# Variants of a minibinder against an Oceanospirillales peptidyl-prolyl cis-trans isomerase

The target is a peptidyl-prolyl cis-trans isomerase from Oceanospirillales.

Target sequence: MNISNNCYVEIHYALFNEENEVMDGSRGGEPLPYIQGQANIIPGLEAALLGKAKGDTFTVTIAPEQGYGDRDESKVSIIDAESFAGFDQIEEGMLCQLEGEDGEPQLVTISLIEEDEVTIDANHPFAGKTLNFEVEVVAVREATDTELRDGIVG

Starting binder: GYKIIGYNIKDKKLILMILIILHALKGGFDMTSSMLDFYMRKILRLMEEFKNDKDAQEFLEFLKEQLEEKKEERKQ

Folding the sequences together gives this model.
Amino acid sequence: MNISNNCYVEIHYALFNEENEVMDGSRGGEPLPYIQGQANIIPGLEAALLGKAKGDTFTVTIAPEQGYGDRDESKVSIIDAESFAGFDQIEEGMLCQLEGEDGEPQLVTISLIEEDEVTIDANHPFAGKTLNFEVEVVAVREATDTELRDGIVG
Amino acid sequence: GYKIIGYNIKDKKLILMILIILHALKGGFDMTSSMLDFYMRKILRLMEEFKNDKDAQEFLEFLKEQLEEKKEERKQ
Repeated sequence: MNISNNCYVEIHYALFNEENEVMDGSRGGEPLPYIQGQANIIPGLEAALLGKAKGDTFTVTIAPEQGYGDRDESKVSIIDAESFAGFDQIEEGMLCQLEGEDGEPQLVTISLIEEDEVTIDANHPFAGKTLNFEVEVVAVREATDTELRDGIVG
Repeated sequence: GYKIIGYNIKDKKLILMILIILHALKGGFDMTSSMLDFYMRKILRLMEEFKNDKDAQEFLEFLKEQLEEKKEERKQ
């Protein structure tokens, strides 16, 4: 069966950065399930899977506009270093949880540390990135009516 | 405005996996119940891999709670 809209699909994938380091993947566990045509996965990956069949393996390079989009610079903020006074040591790349003005927690990374200021970044880690995937199609079948209703959000 | 609720997580691969999972939960993806189960299993494997890292355990528990909440929303 070839992948078409309303197919239930299971894939193994590995996502690589530009330095060929594995950034994300499904191996070591169960394959990722999705329903073709329901935007459960990024557009470039869904498009590359169209017409594939069980047992197919392939690589695909996905530009940001078909992946996680461009960086949103409004998600980059500079905050007073005193906000980190309760921490022992902070490093660039480190994960921080913030409580915003509305009390909603969000996760950011530290992108720059200066003497009095710390730059934080709430972008998706793959925003603005070209993505390289290695993919194996593990299973393809028609989705059940229940699965189609579960995946359809109005 | 910001109040920092710190996690002292320095493992870059773990940080990346946390961010990927969180953005999947809060991002624009229309996740099925099967996809939520996939991410739950991924969180559980990360909890076992980083079992000796207290900050990692604390944050992975937070992600697990967020995922469980998302699953309850879809049952309704």

All structures and binding effects here are computed predictions, not measurements.

## Step 1: M35Y

The change puts tyrosine in place of Met35, which lies in the binder's second helix against target Asn40. It is expected to reduce affinity, so the starting design remains the incumbent. The ring meets target Leu32 instead, and binder Ser33 and Arg74 lose their polar links to target Asp150. Its bulk probably disturbs the local fit.

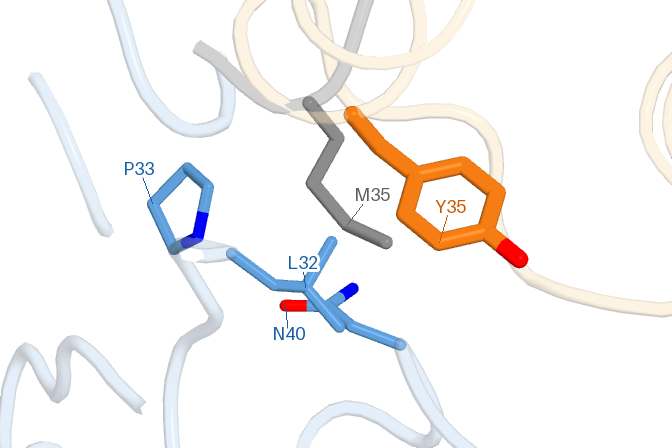
M35Y, with the old side chain gray, the new one orange, and target Leu32, Pro33 and Asn40 blue. Dashes in these pictures mark polar contacts in a single prediction; only those that persist from model to model count as bonds in the text.

## Step 2: I15W+T32N

Ile15, in the binder's first helix, rests on target Met94 and Leu95, while loop residue Thr32 grazes target Asn40 and Asp150. Predicted affinity falls, and the pair is dropped. Asn32 hydrogen-bonds to Asn40, but Trp15 trades the hydrophobic patch for target Thr109. That trade may be the cost, though neither change is isolated.

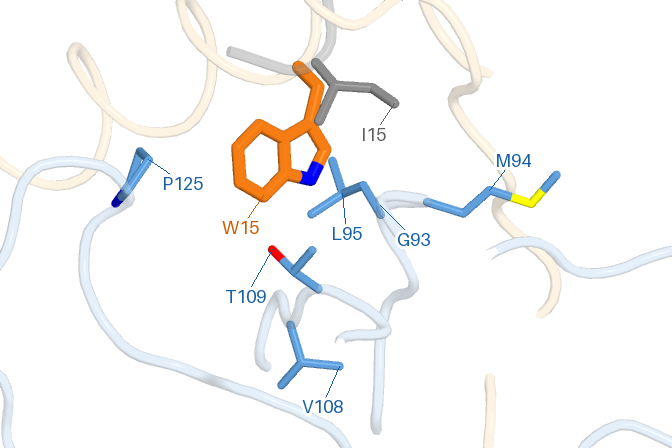
I15W beside target Met94, Leu95 and Thr109.

## Step 3: D30R

Binder Asp30, in a loop, holds target Asn40 through its backbone. Arginine is expected to enhance affinity and joins the incumbent. It keeps that bond and adds hydrogen bonds to target Gln38 and the backbones of Ala39, Leu148, Arg149 and Asp150. A long side chain rich in donors plausibly suits the carbonyls here.

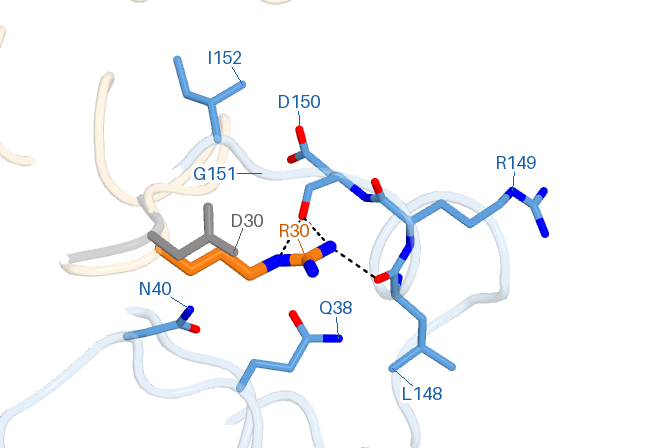
D30R among target Gln38, Asn40, Leu148, Arg149 and Asp150.

## Step 4: L16I

Leu16, in the binder's first helix, nestles against target Met23, Pro125 and Phe126. Its isomer should leave affinity about the same and is not adopted. Ile16 keeps these partners, suggesting that the patch accepts either branching pattern.

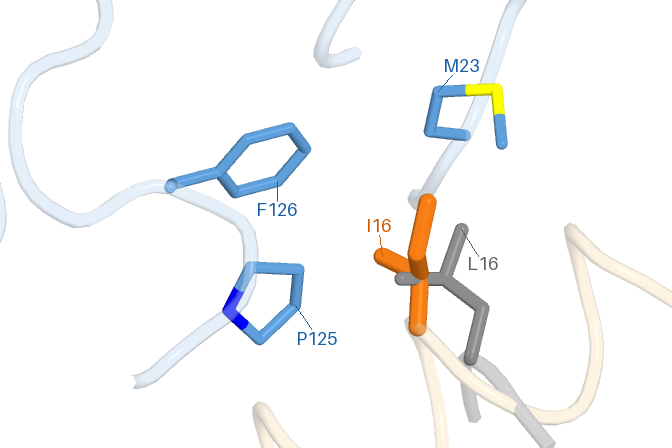
L16I with target Met23, Pro125 and Phe126.

## Step 5: F38I+R45K

In the binder's second helix, Phe38 covers target Ser26, Pro31, Leu32 and Pro33, and Arg45 skims target Gly28 and Gly29. The pair is expected to reduce affinity sharply and is discarded. No reliable binding pose emerges, so contacts cannot explain the result or divide the blame.

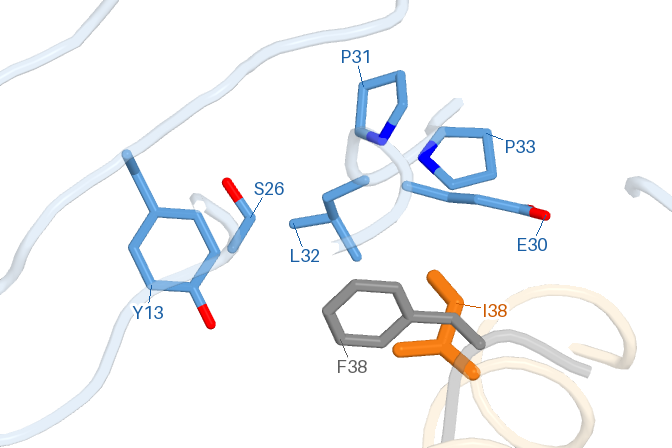
F38I with target Ser26, Pro31, Leu32 and Pro33.

## Step 6: L22F+R74M

Binder Leu22, in the first helix, touches target Leu107; Arg74, in the third, forms a salt bridge with target Asp150 and leans on Ile152. Together the changes are expected to enhance affinity, and both are carried forward. Phe22 stays on Leu107, while Met74 lies against target Gly151 and Ile152. Nonpolar packing may outweigh the lost bridge, but neither change can be credited alone.

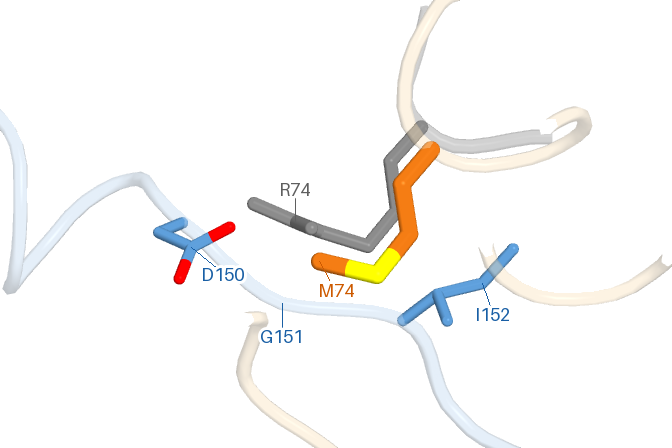
R74M beside target Asp150, Gly151 and Ile152.

## Step 7: G6I

Gly6, in the binder's strand, scarcely reaches target Gln97. With isoleucine, predicted affinity holds level, and the incumbent stands. Ile6 reaches target Phe84, Phe87 and Cys96, but binder Tyr2 and Lys10 lose contacts, perhaps cancelling the gain.

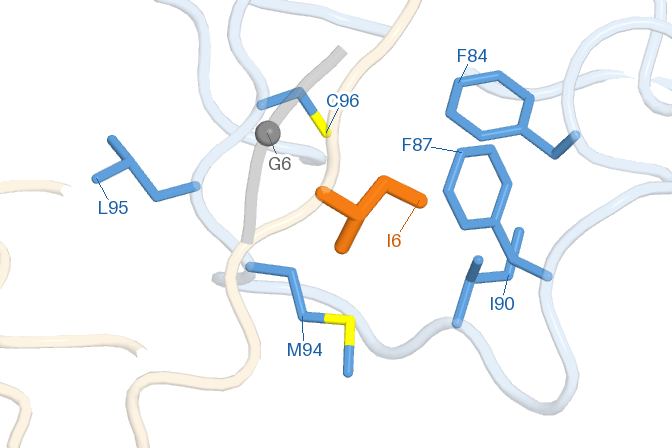
G6I near target Phe84, Phe87 and Cys96, with the old binder laid onto the new pose.

## Step 8: R30K+M35W

Binder Arg30 hydrogen-bonds to target Gln38 and the backbones of Arg149 and Asp150, while binder Met35 touches target Asn40. The combination is expected to reduce affinity and is set aside. Lys30 retains only the backbone bonds to target Ala39 and Asn40, and Trp35 bonds to the Asn40 backbone. Lysine apparently cannot reproduce arginine's network despite its charge, although the bulky tryptophan may also contribute.

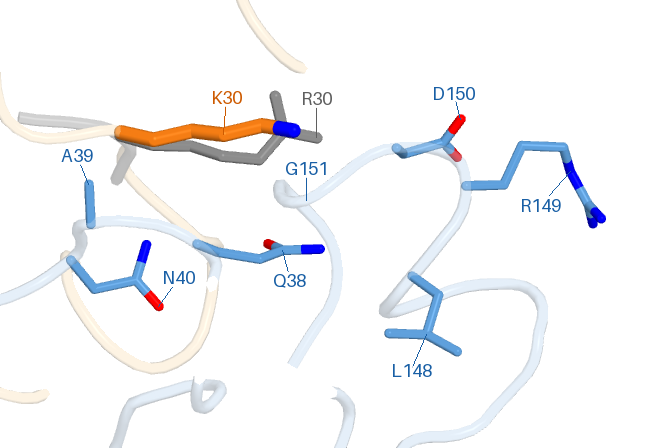
R30K among target Gln38, Ala39, Asn40, Arg149 and Asp150.

## Step 9: G6Y

Tyrosine replaces binder Gly6, which only brushes target Gln97. No clear shift in affinity is expected, so glycine stays. Tyr6 contacts target Phe87, Ile90, Met94 and Cys96 and bonds to the Gln89 backbone, while binder Tyr2, Lys10 and Ile15 give up contacts. As with isoleucine, filling this space seems to exchange one set of interactions for another.

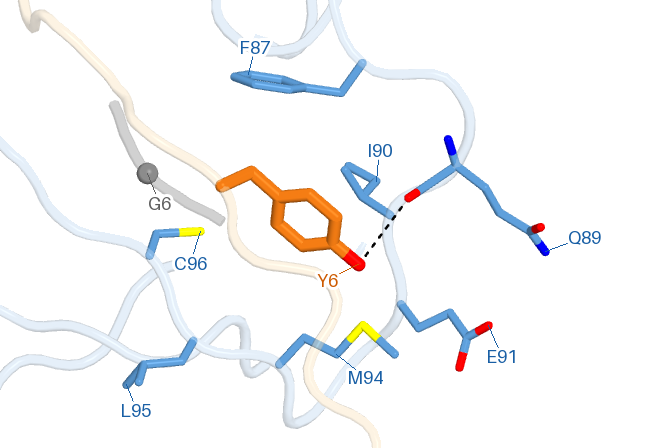
G6Y near target Phe87, Gln89, Ile90 and Met94, with the old binder laid onto the new pose.

## Step 10: R30M+F38Q

This step alters binder Arg30, with its hydrogen bonds around target Gln38 and Asp150, and binder Phe38, seated on target Ser26 and Pro31 to Pro33. A large loss of affinity is predicted, and the incumbent stays. Met30 keeps only bonds made by its backbone; Gln38 of the binder touches target Glu30 and bonds to the Pro31 backbone. Weakening two anchors at once probably explains the size of the loss.

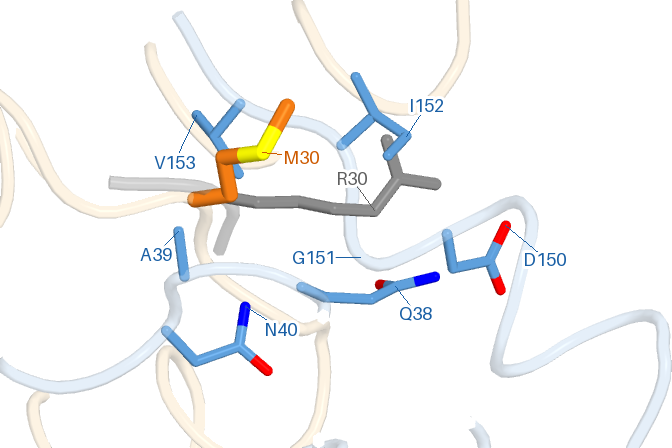
R30M with target Gln38, Ala39, Asn40 and Asp150.

## Step 11: K10E

Lys10, in a binder loop, forms a salt bridge with target Glu91 and touches Met94. Reversing its charge has little effect on expected affinity, and lysine is retained. Glu10 merely grazes Met94, which suggests that the bridge contributes little.

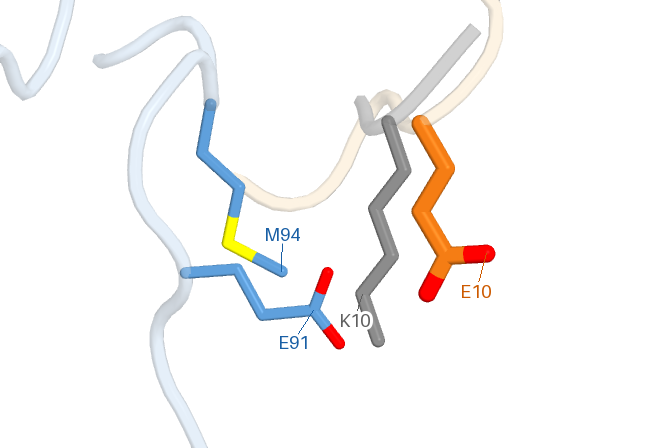
K10E beside target Glu91 and Met94.

## Step 12: F38S+K42L

Binder Phe38 lies over target Pro31 to Pro33, and Lys42, a helical turn away, pairs with target Asp24 and bonds to the Gly25 backbone. The changes are expected to reduce affinity greatly and are rejected. Ser38 hardly reaches the prolines, and Leu42 finds no steady partner. The helix likely suffers from losing packing and polar attachment together.

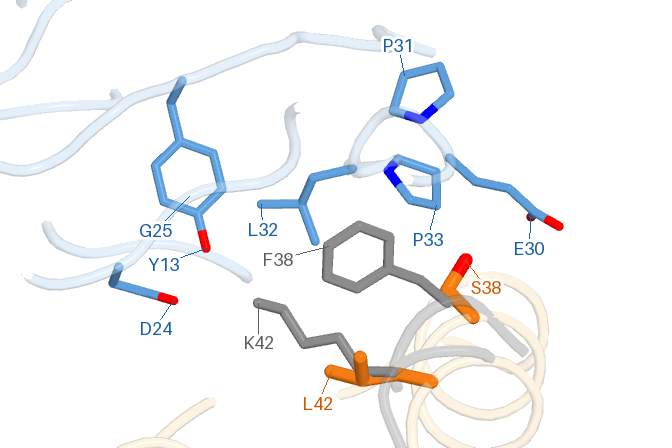
F38S+K42L with target Asp24, Gly25, Pro31 and Pro33.

## Step 13: L25G

Leu25, in the binder's first helix, makes only glancing contact with target Gly154. Computed affinity is essentially unchanged with glycine, so the incumbent holds. Gly25 gains a backbone hydrogen bond with Gly154, and the leucine side chain appears dispensable at the interface.

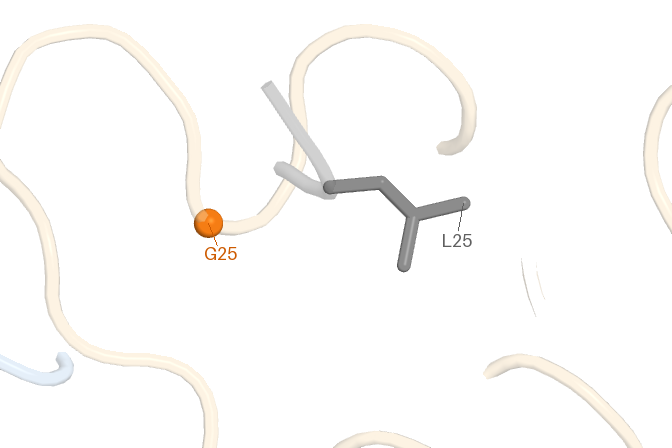
L25G, with no target residue close enough to be drawn.

## Step 14: F38I

Isoleucine alone now replaces binder Phe38 on target Ser26, Pro31, Leu32 and Pro33. This is expected to reduce affinity and is not kept. Ile38 only skims the surface, so hydrophobicity without the ring's reach seems insufficient. The loss is milder than in step 5, hinting that R45K added harm there, although the incumbent has since changed.

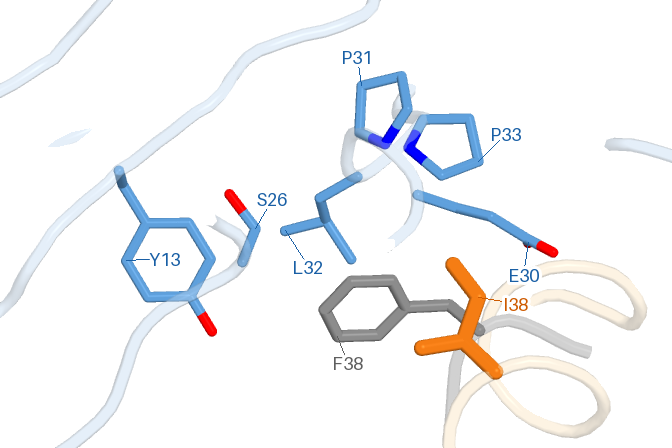
F38I facing target Ser26, Glu30, Pro31 and Pro33.

## Step 15: F38E

Glutamate takes the place of binder Phe38 over the same target prolines. Predicted affinity declines, and phenylalanine remains. Glu38 makes no lasting contact with the target. A flexible carboxylate is presumably a poor substitute for a flat aromatic face against proline rings.

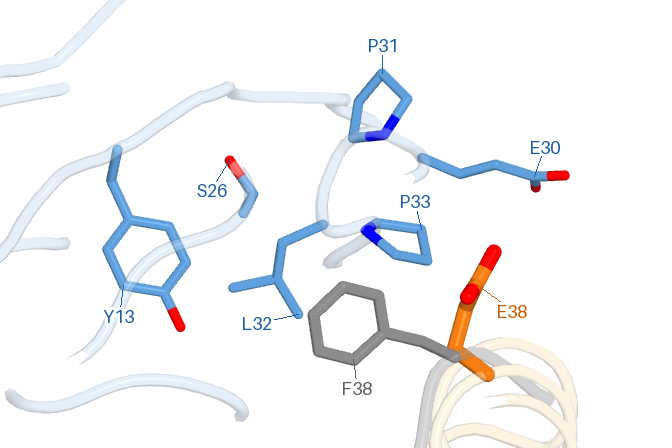
F38E facing target Glu30, Pro31, Leu32 and Pro33.

## Step 16: Y2I+E73S

Binder Tyr2, in the opening loop, bonds to target Ser77 and touches Ile79, Leu98 and Ile120; Glu73, in the binder's third helix, meets target Ile152. Affinity is expected to stay much the same, and the pair is passed over. Ile2 keeps Ile79 and Leu98, while Ser73 nearly lets go of Ile152. The surrendered contacts seem minor.

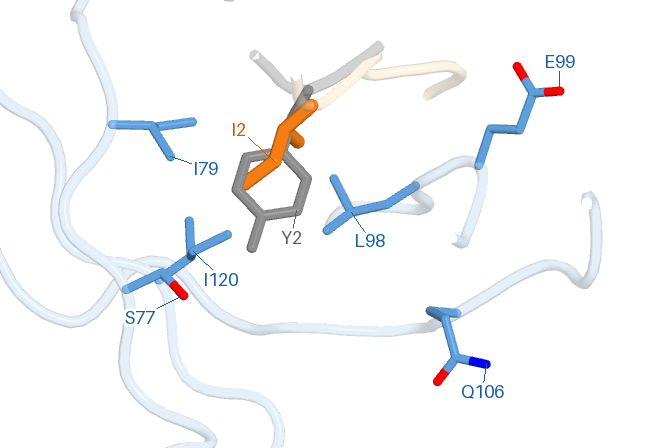
Y2I near target Ser77, Ile79, Leu98 and Ile120.

## Step 17: F59A

Phe59, in the binder's third helix, presses on target Leu95, Cys96, Gln97 and Leu107. Alanine is expected to enhance affinity and enters the incumbent. Ala59 scarcely reaches Leu95, but binder Tyr7 now lies against that residue and pairs with its backbone, and binder Ile4 meets target Cys96. Removing the ring may let the binder's strand settle against the target's, even though binder Tyr2 and Lys3 lose contacts.

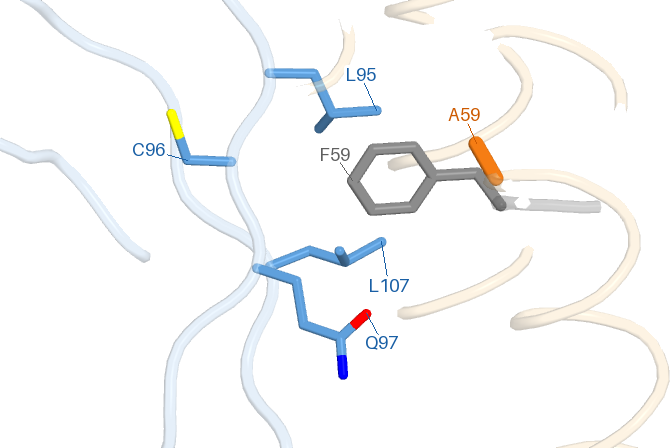
F59A beside target Leu95, Cys96, Gln97 and Leu107.

## Step 18: F29W

Phe29, in a binder loop, sits among target Asn40, Ile41, Ile42 and Tyr68. Tryptophan leaves predicted affinity about level and is not adopted. It keeps both isoleucines and exchanges Asn40 and Tyr68 for target Pro43, suggesting room for either ring.

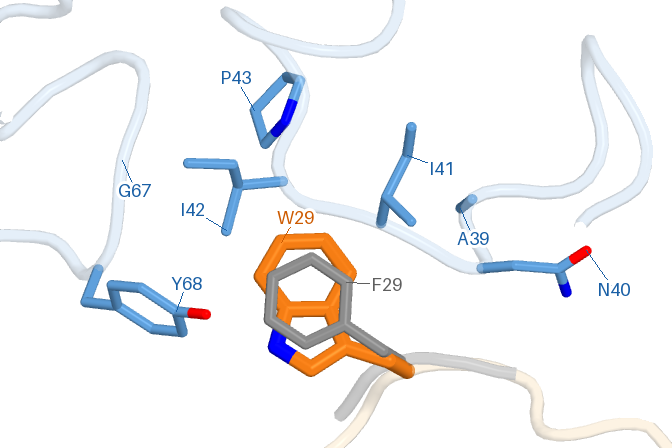
F29W among target Ile41, Ile42, Pro43 and Tyr68.

## The design with L22F+D30R+F59A+R74M

The best design is the incumbent from step 17. Its changes are together expected to enhance affinity greatly over the start, and its interface is modelled with confidence.

Final binder: GYKIIGYNIKDKKLILMILIIFHALKGGFRMTSSMLDFYMRKILRLMEEFKNDKDAQEALEFLKEQLEEKKEEMKQ

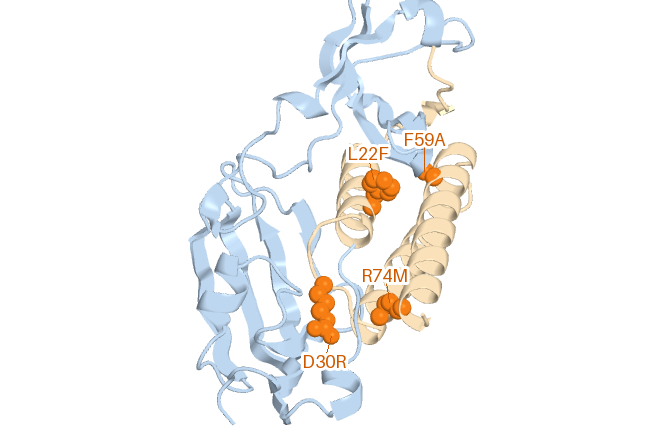
The whole final complex, with the target pale blue, the binder pale orange and the side chains that differ from the start as orange spheres.

## What this target wants from a binder

The predictions favor arginine at binder position 30, donating hydrogen bonds to the target backbone from Leu148 to Asp150, and phenylalanine at 38, covering target Pro31 to Pro33. They also favor a small residue at 59, which seems to help the binder's strand pair with target Leu95. Binder Phe22 and Met74, against target Leu107 and Ile152, are supported only as a pair.

Binder position 16 accepts leucine or isoleucine, and 29 phenylalanine or tryptophan. Enlarging position 6, reversing the charge at 10 or trimming 25 makes little predicted difference.

The clearest things to avoid are losing the ring at 38 and placing tyrosine at 35. On the weaker evidence of paired changes, the predictions also favor keeping binder Ile15, Thr32, Lys42 and Arg45, and avoiding tryptophan at 35.